Edits to a minibinder against a HIT domain-containing protein from Xanthomonadales

The binder covers an exposed strand of the target, a HIT domain-containing protein from Xanthomonadales, along with neighboring helices and loops. It is a 63-residue minibinder with one strand and two helices. All complexes described here are computer models, and every outcome is a prediction drawn from them, not a measurement.

Target sequence: MRNPLVRNRRIASPPGYAERECRLVSYAMPGLRHCFVLCHEPTDPAHPAIDYSVMDFFMGEAHALSRGITGNPHSFVVIHSGGLVRKRPNLHMHVFVIRRRWQKAWLYLLLAGIHSVSALRRALLRPLRRARTGPAAIGDRADAR

Starting binder: QHPYQGQAVIVAGRDPETTLRRYRHLYELLQALEAAVRAGDDERAEALYRELMRANVESFFAN

The two are predicted to dock like this:
């Protein structure tokens, strides 16, 4: 669980998901009751990170979720976190269904807040990395990954 | 760790064709950024990061 504000997390396999090796995660956050992650979890570890057919499927599902919740198929925001720089190649599409304009602004502030905390953490850790590297240069090579 | 960790693709919903096209474009920018970082091409990585951030804002507020 990446965000401590996440509530009521559920995992489902609606029609069509299992055959595509996909799952639907639903949850809520303060101010955003209708949050989802569309997850592609291929069994073949060599599966390409990008699968445009799955991307097309997820986009259709995002519109369907928005229509079912708000009556408007265009009332959502899609976010894909850049975990591809660090970790997993699997497609994980976050869908936030927006009922009111303030929720879109609120989502933007939450994202900006998360980004700012990450940048601050990196800035604070730079001095610690330097101090650690100086006397214990025993070839751990912190960046050898 | 790379200075571009935690980058995201952000698209506000519209008609399916437009939304998907914007998502794919931004996702390809993100992949290009990842490749530039892995190659150690710092000038290209910075350029791609700036473009991704600009495009995310444009996509988020486009109506």
């Amino acid at each position: 669980m990446r965000n401590p504000l996440v509530r009521n997390r559920r995992i489902a396999s609606p029609p069509g998901y299992a055959e595509r090796e996909c799952r639907l995660v639903s949850y809520a956050m303060p101010g955003l009751r209708h949050c989802f992650v569309l997850c592609h979890e291929p069994t073949d570890p060599a599966h390409p990170a990008i699968d445009y057919s799955v991307m097309d499927f997820f986009m259709g599902e995002a519109h369907a979720l928005s229509r079912g919740i708000t009556g408007n198929p265009h009332s959502f925001v899609v976010i894909h976190s850049g975990g591809l720089v660090r970790k997993r190649p699997n497609l994980h599409m976050h869908v936030f269904v927006i009922r009111r304009r303030w929720q879109k602004a609120w989502l933007y502030l939450l994202l900006a807040g998360i980004h700012s905390v990450s940048a601050l953490r990196r800035a604070l850790l730079r001095p610690l990395r330097r101090a650690r590297t100086g006397p214990a240069a025993i070839g751990d090579r912190a960046d050898a990954r | 760790q790379h200075p571009y960790q935690g980058q995201a693709v952000i698209v506000a919903g519209r008609d399916p064709e437009t939304t998907l096209r914007r998502y794919r474009h931004l996702y390809e920018l993100l992949q290009a950024l990842e490749a530039a970082v892995r190659a150690g091409d710092d000038e290209r990585a910075e350029a791609l990061y700036r473009e991704l951030m600009r495009a995310n804002v444009e996509s988020f507020f486009a109506n």

Each round edits the running best, initially the starting binder, and is compared with it. Edits carry forward only where stated.

Round 1 makes I10V, R14K, Y27F and Q31R, and predicted affinity is essentially unchanged. These mostly conservative edits preserve their contacts, and binder Val10 adds target Leu111. Binder Phe27 lies against target Ile50, Met55, His80 and Leu91 as the tyrosine does, suggesting that the hydroxyl is dispensable.

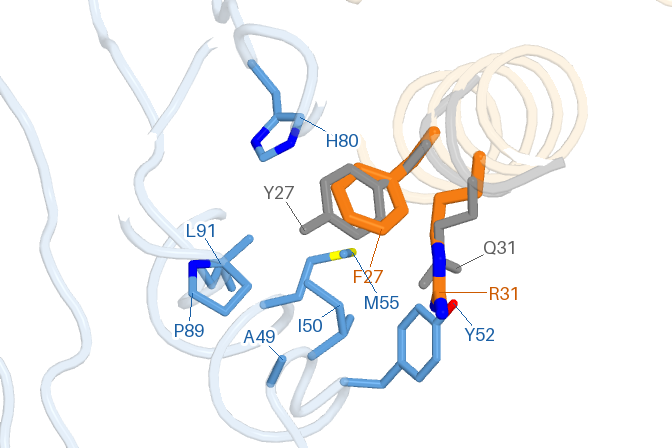
Y27F and Q31R, with old side chains gray, new ones orange, and target residues including Ile50, Met55 and His80 blue. Throughout, dashed lines are the polar contacts of just the one model drawn; a bond that most other predictions lack is treated as absent in the text.

Round 2 combines I10H, G13A, L20I and Y27W, which are expected to reduce affinity greatly. Beforehand, binder Gly13 pairs with the backbone of target Phe76, while the other positions cover largely nonpolar surface, including target Met55 and Ile79. The variant cannot be placed reliably, so the cause is unresolved.

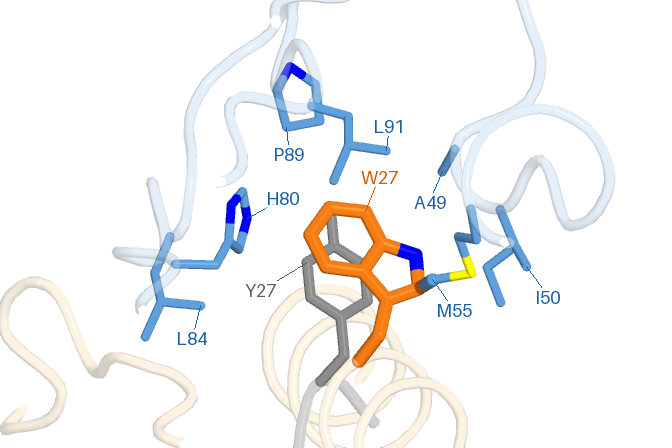
Y27W with target Ile50, Met55, His80 and Leu91.

With Q5R, E28Q, F60Y and N63L, the round 3 design is predicted to bind more weakly. Binder Arg5 gains contact with target Leu84 and Val85, and binder Tyr60 adds hydrogen bonds to the target backbone. However, binder Gln28 loses the glutamate's hydrogen bond to target Tyr52, and nearby helix packing thins, which may outweigh those gains.

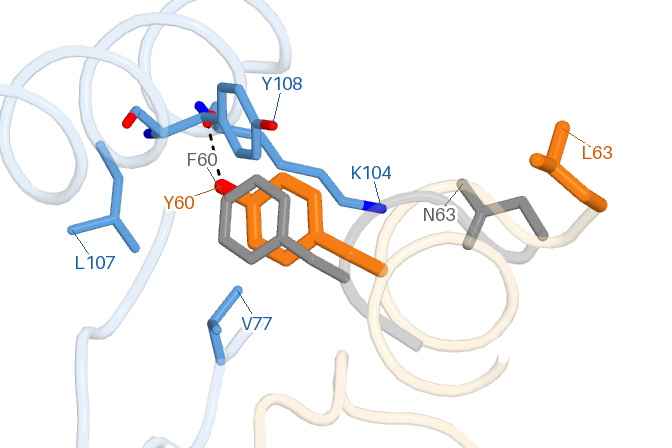
F60Y and N63L with target Val77, Lys104 and Tyr108.

Round 4 introduces A12D and D15S, and predicted affinity is lower. Binder Asp12 forms a salt bridge with target Lys104, which alanine only grazes, while binder Ser15 stays peripheral. Binder Phe60 loses its packing against target Val77 and Lys104, so the new charge pair may come at the expense of nonpolar contact.

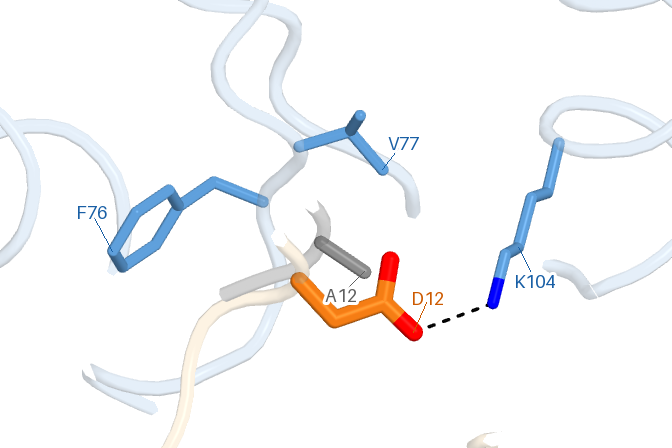
A12D with target Phe76, Val77 and Lys104.

The round 5 edits, V11F, A12E, Y23G and R24A, are strongly disfavored by the calculation, and no dependable binding mode emerges. They strip binder Tyr23 from target Met55, Met59, Val78, His80 and Met93, and remove binder Arg24's salt bridge to target Asp56. Uncovering that largely hydrophobic patch is a plausible cause, though no edit is isolated.

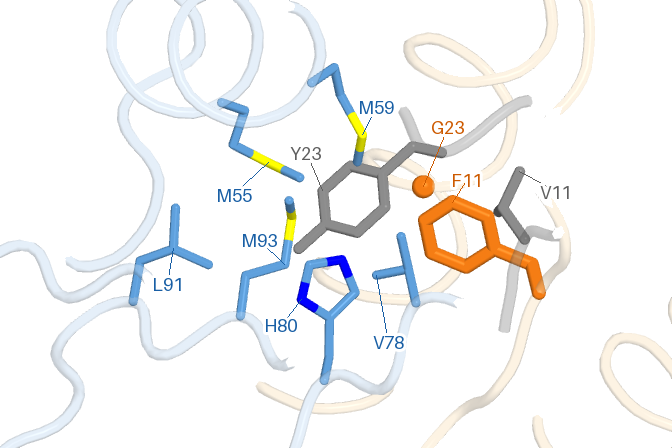
Y23G and V11F with target Met55, Met59, Val78 and Met93.

In round 6, P16R alone is expected to enhance affinity greatly. Proline, at the start of the binder's first helix, contacts only target His63. Arginine keeps that contact, rests against target Gly60, and reaches target Asp56 with a salt bridge and a hydrogen bond to its backbone. Its own backbone also bonds to His63. A long, positive side chain appears well suited to spanning this helix face to its acidic residue. This variant becomes the running best.

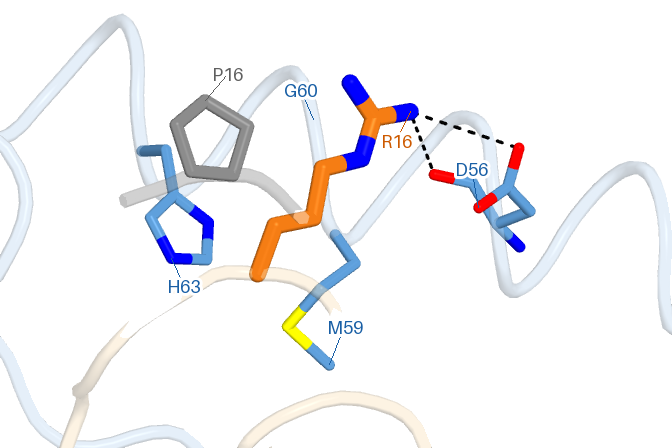
P16R with target Asp56, Met59, Gly60 and His63.

Round 7 tries Q5F and D15Y, and the binder is predicted to bind more weakly. Both loop positions still only brush the target. The binder shifts, its Arg16 loses the backbone hydrogen bond to target His63, and its Arg14 approaches target Lys104, possibly adding repulsion.

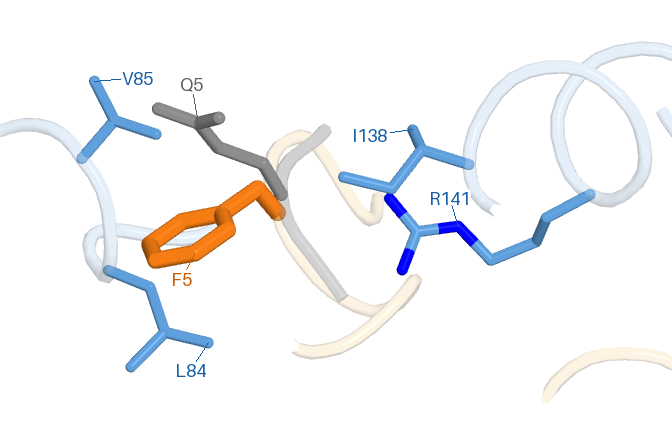
Q5F with target Leu84 and Val85, the old binder overlaid on the new pose.

For I10M, L20F, Y23Q and F60E in round 8, predicted affinity is far lower. The original residues all provide packing, including binder Tyr23 against the target's methionines and binder Phe60 against target Val77 and Tyr108. Making both aromatic positions polar probably sacrifices hydrophobic burial, but the new complex is too uncertain to confirm this.

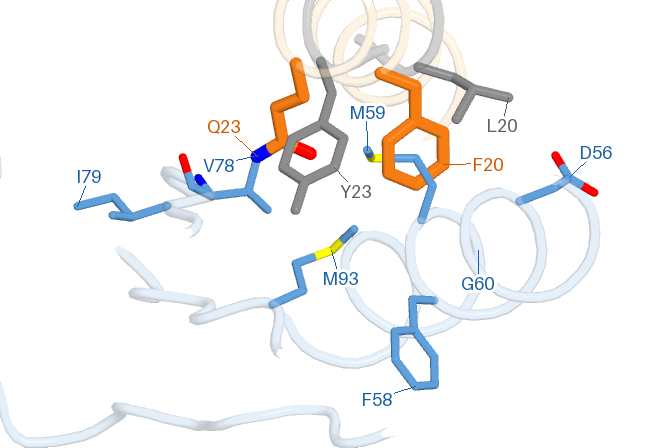
Y23Q and L20F, overlaid on the earlier pose, with target Asp56, Met59, Val78 and Met93.

Round 9 makes G13Y, which is expected to reduce affinity. A backbone hydrogen bond to target His74 replaces the pairing with target Phe76. The binder's strand slips by one residue, with its Gly6 and Ala8 replacing Gln7 and Val9 opposite target Gly82 and His80. Glycine, lacking a side chain, may permit the geometry that the original pairing needs.

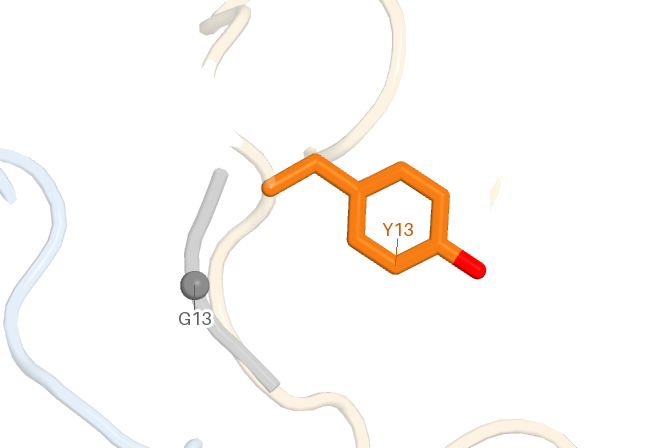
G13Y, with the old binder overlaid on the new pose.

D42N, in round 10, leaves predicted affinity about level. Neither aspartate nor asparagine at this site on the binder's second helix makes lasting contact with the target.

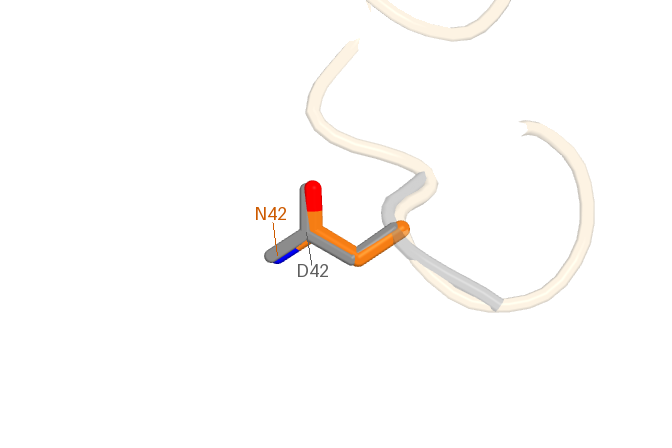
D42N, with the old binder overlaid on the new pose.

Round 11 tests M53Y, and the calculation shows no clear preference. Neither side chain engages the target consistently. Contacts appear elsewhere, including a hydrogen bond from binder Tyr27 to the backbone of target Ala49, without evident benefit.

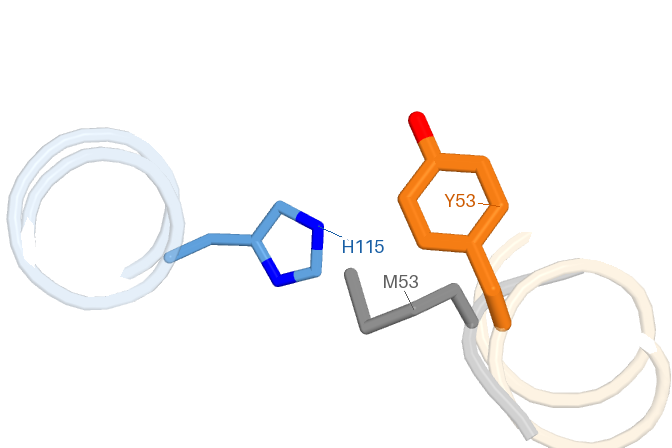
M53Y with target His115.

Round 12 pairs R16A with R24Y, and predicted affinity is lower. Binder Tyr24 keeps the packing on target Tyr52 and Met55 and adds hydrogen bonds to target Asp56 and the Tyr52 backbone. Binder Ala16, however, merely skims target His63. Given round 6, losing the arginine's network at position 16 is the likelier cause.

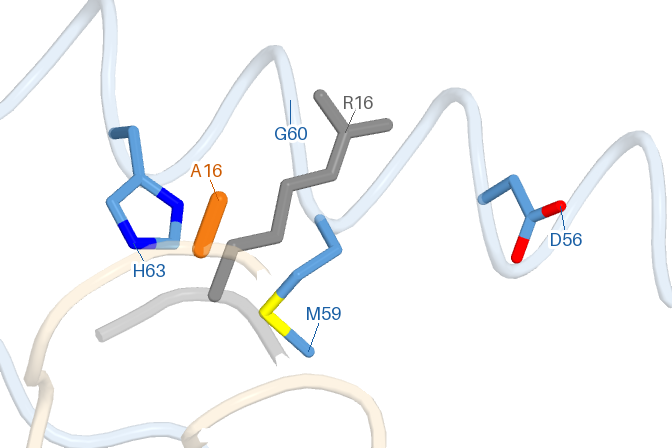
R16A with target Asp56, Gly60 and His63.

Y23V and M53Q, in round 13, are disfavored by the calculation. Binder Val23 reaches only target Met55, giving up Met59, Val78, His80 and Met93, while binder Gln53 hardly meets target His115. Nonpolar character without sufficient size seems inadequate at position 23, although the edits are not separated.

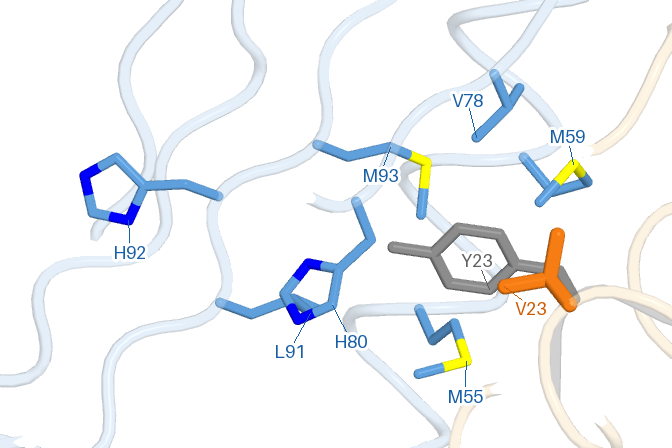
Y23V with target Met55, Met59, Val78, His80 and Met93.

Round 14 makes P3S, and the design is predicted to bind about as tightly as before. This residue near the binder's N-terminus trades a glancing contact with target Arg129 for one with Arg122. A new backbone hydrogen bond from binder Gln5 to target Arg122 brings no clear advantage.

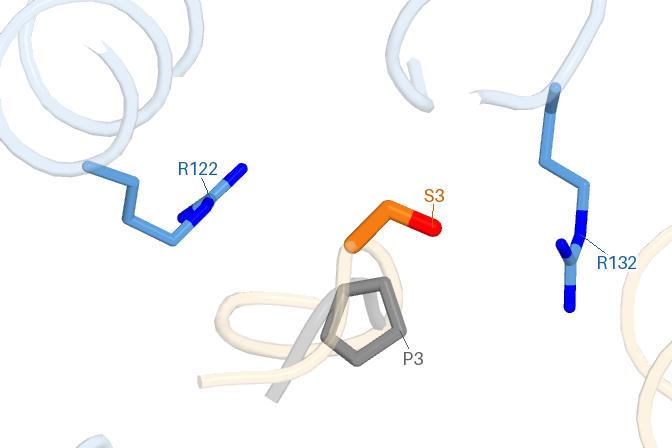
P3S with target Arg122 and Arg132, the old binder overlaid on the new pose.

Round 15 combines Q5R, A8I, A12S and Q31E, and the design is predicted to bind more tightly. Each position has little or no contact beforehand. On the binder's strand, Ile8 now packs against target Ile79, Ser81, Ile138 and Gly139, and Ser12 hydrogen-bonds to target Lys104 without the loss of binder Phe60 packing seen in round 4. Binder Arg5 and Glu31 meet target Leu84 and Ile50, respectively. The gain cannot be assigned to one edit, and all four enter the running best.

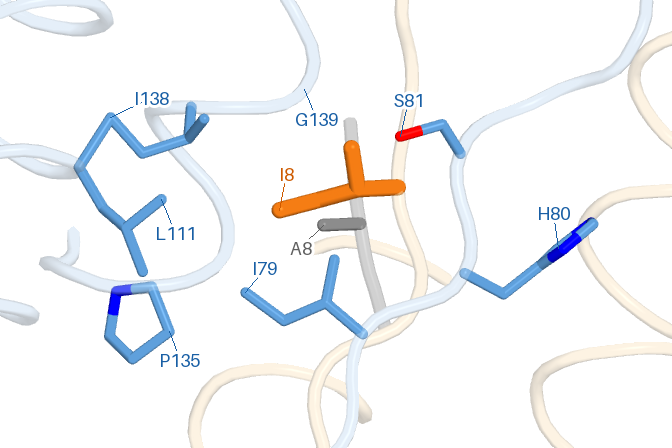
A8I with target Ile79, Ser81, Ile138 and Gly139.

After R22Y and L26N in round 16, predicted affinity is higher. Neither position on the binder's first helix holds a persistent target contact before or after, so the contacts do not explain the result. Both edits are carried forward.

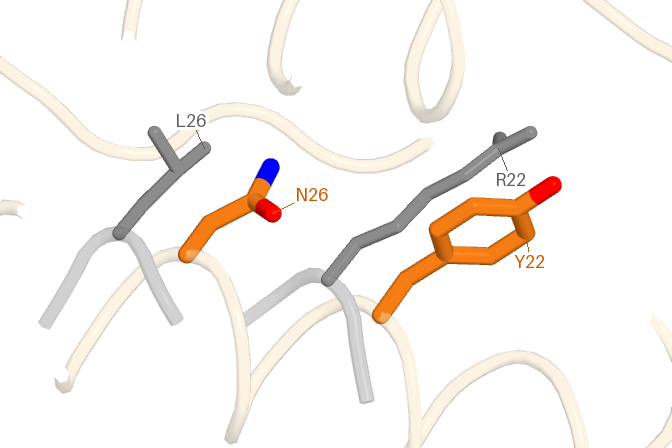
R22Y and L26N on the binder.

Round 17 introduces R5A and I10Y, with little change in predicted affinity. Binder Ala5 removes a positive charge that in the running best lies near target Arg122. Binder Tyr10 exchanges target Val77 and Ile79 for Leu111 and His115, hydrogen-bonding to the histidine, while binder Ile8 loses target Ile79. Gains and losses may cancel.

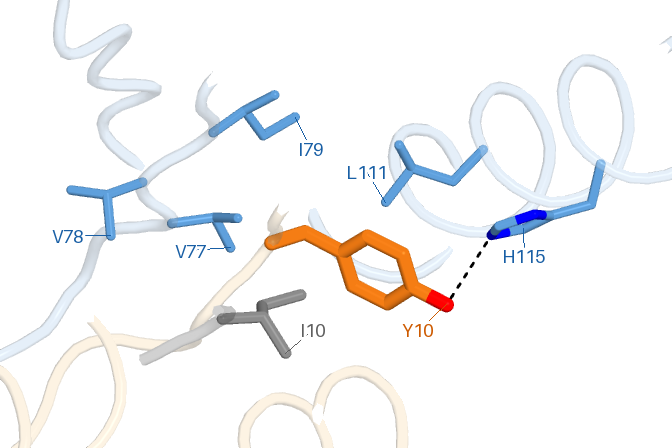
I10Y with target Val77, Ile79, Leu111 and His115.

In round 18, R5G and V9I are expected to leave affinity much the same. Binder Ile9 retains valine's backbone pairing and packing with target His80. Removing the binder's charge near target Arg122 again comes with no clear gain.

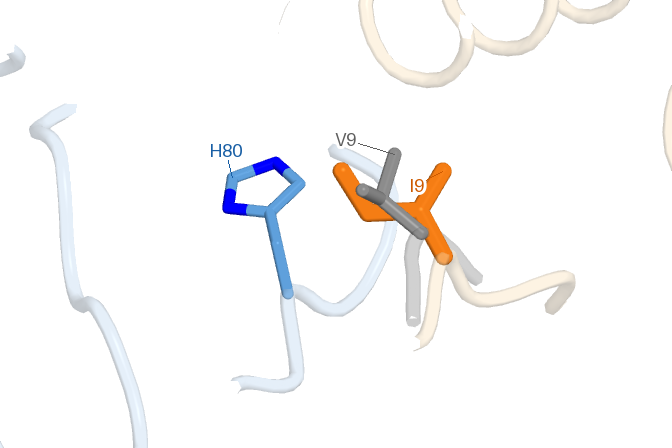
V9I with target His80.

Round 19 makes G13V and Y23E, and the design is predicted to bind far more weakly. No trustworthy complex results. Valine may disturb the backbone pairing with target Phe76, while glutamate would put a charge where tyrosine covers the target's methionines. Both inferences agree with earlier edits at these positions.

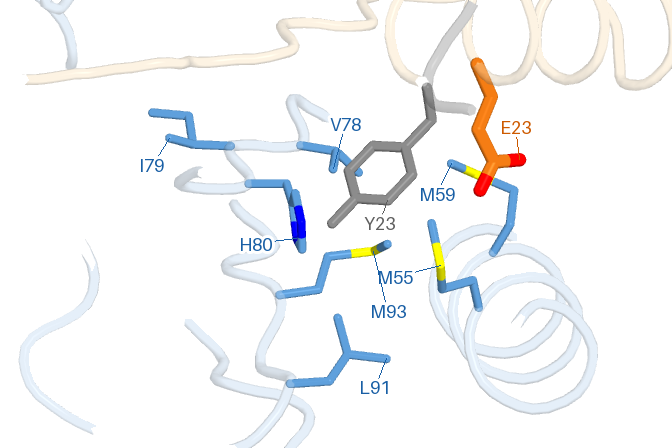
Y23E with target Met55, Met59, Val78 and Met93.

The overall best is the round 16 design, which carries Q5R, A8I, A12S, P16R, R22Y, L26N and Q31E and is predicted to bind far more tightly than the starting binder.

Final binder: QHPYRGQIVIVSGRDRETTLRYYRHNYELLEALEAAVRAGDDERAEALYRELMRANVESFFAN

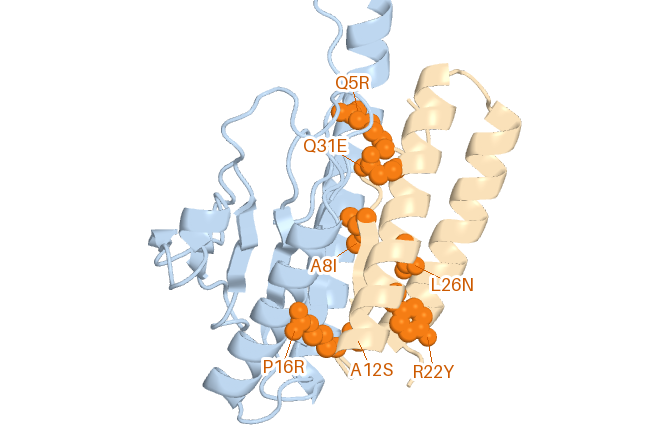
The final complex, with the target pale blue, the binder pale orange, and side chains that differ from the start as orange spheres.

Against this target, the predictions favor a binder whose residues 7, 9, 11 and 13 pair with the backbone of target Gly82, His80, Val78 and Phe76, with glycine kept at position 13. Alongside, the binder's first helix covers the hydrophobic patch around target Met55 and Met59 with Leu20, Tyr23 and either tyrosine or phenylalanine at 27, while binder Phe60 covers target Val77 and Tyr108. The clearest single preference is for arginine at binder position 16, reaching target Asp56. Binder Ile8 and Ser12 are favored only as part of a group, as are Tyr22 and Asn26.

The calculation disfavors designs that replace binder Gly13, put a small or polar residue at 23, or give up Arg16, although only the first is shown by a lone edit that fares worse. It also disfavors several designs that gain a hydrogen bond or salt bridge while losing established packing, so a new contact is best judged together with what it displaces.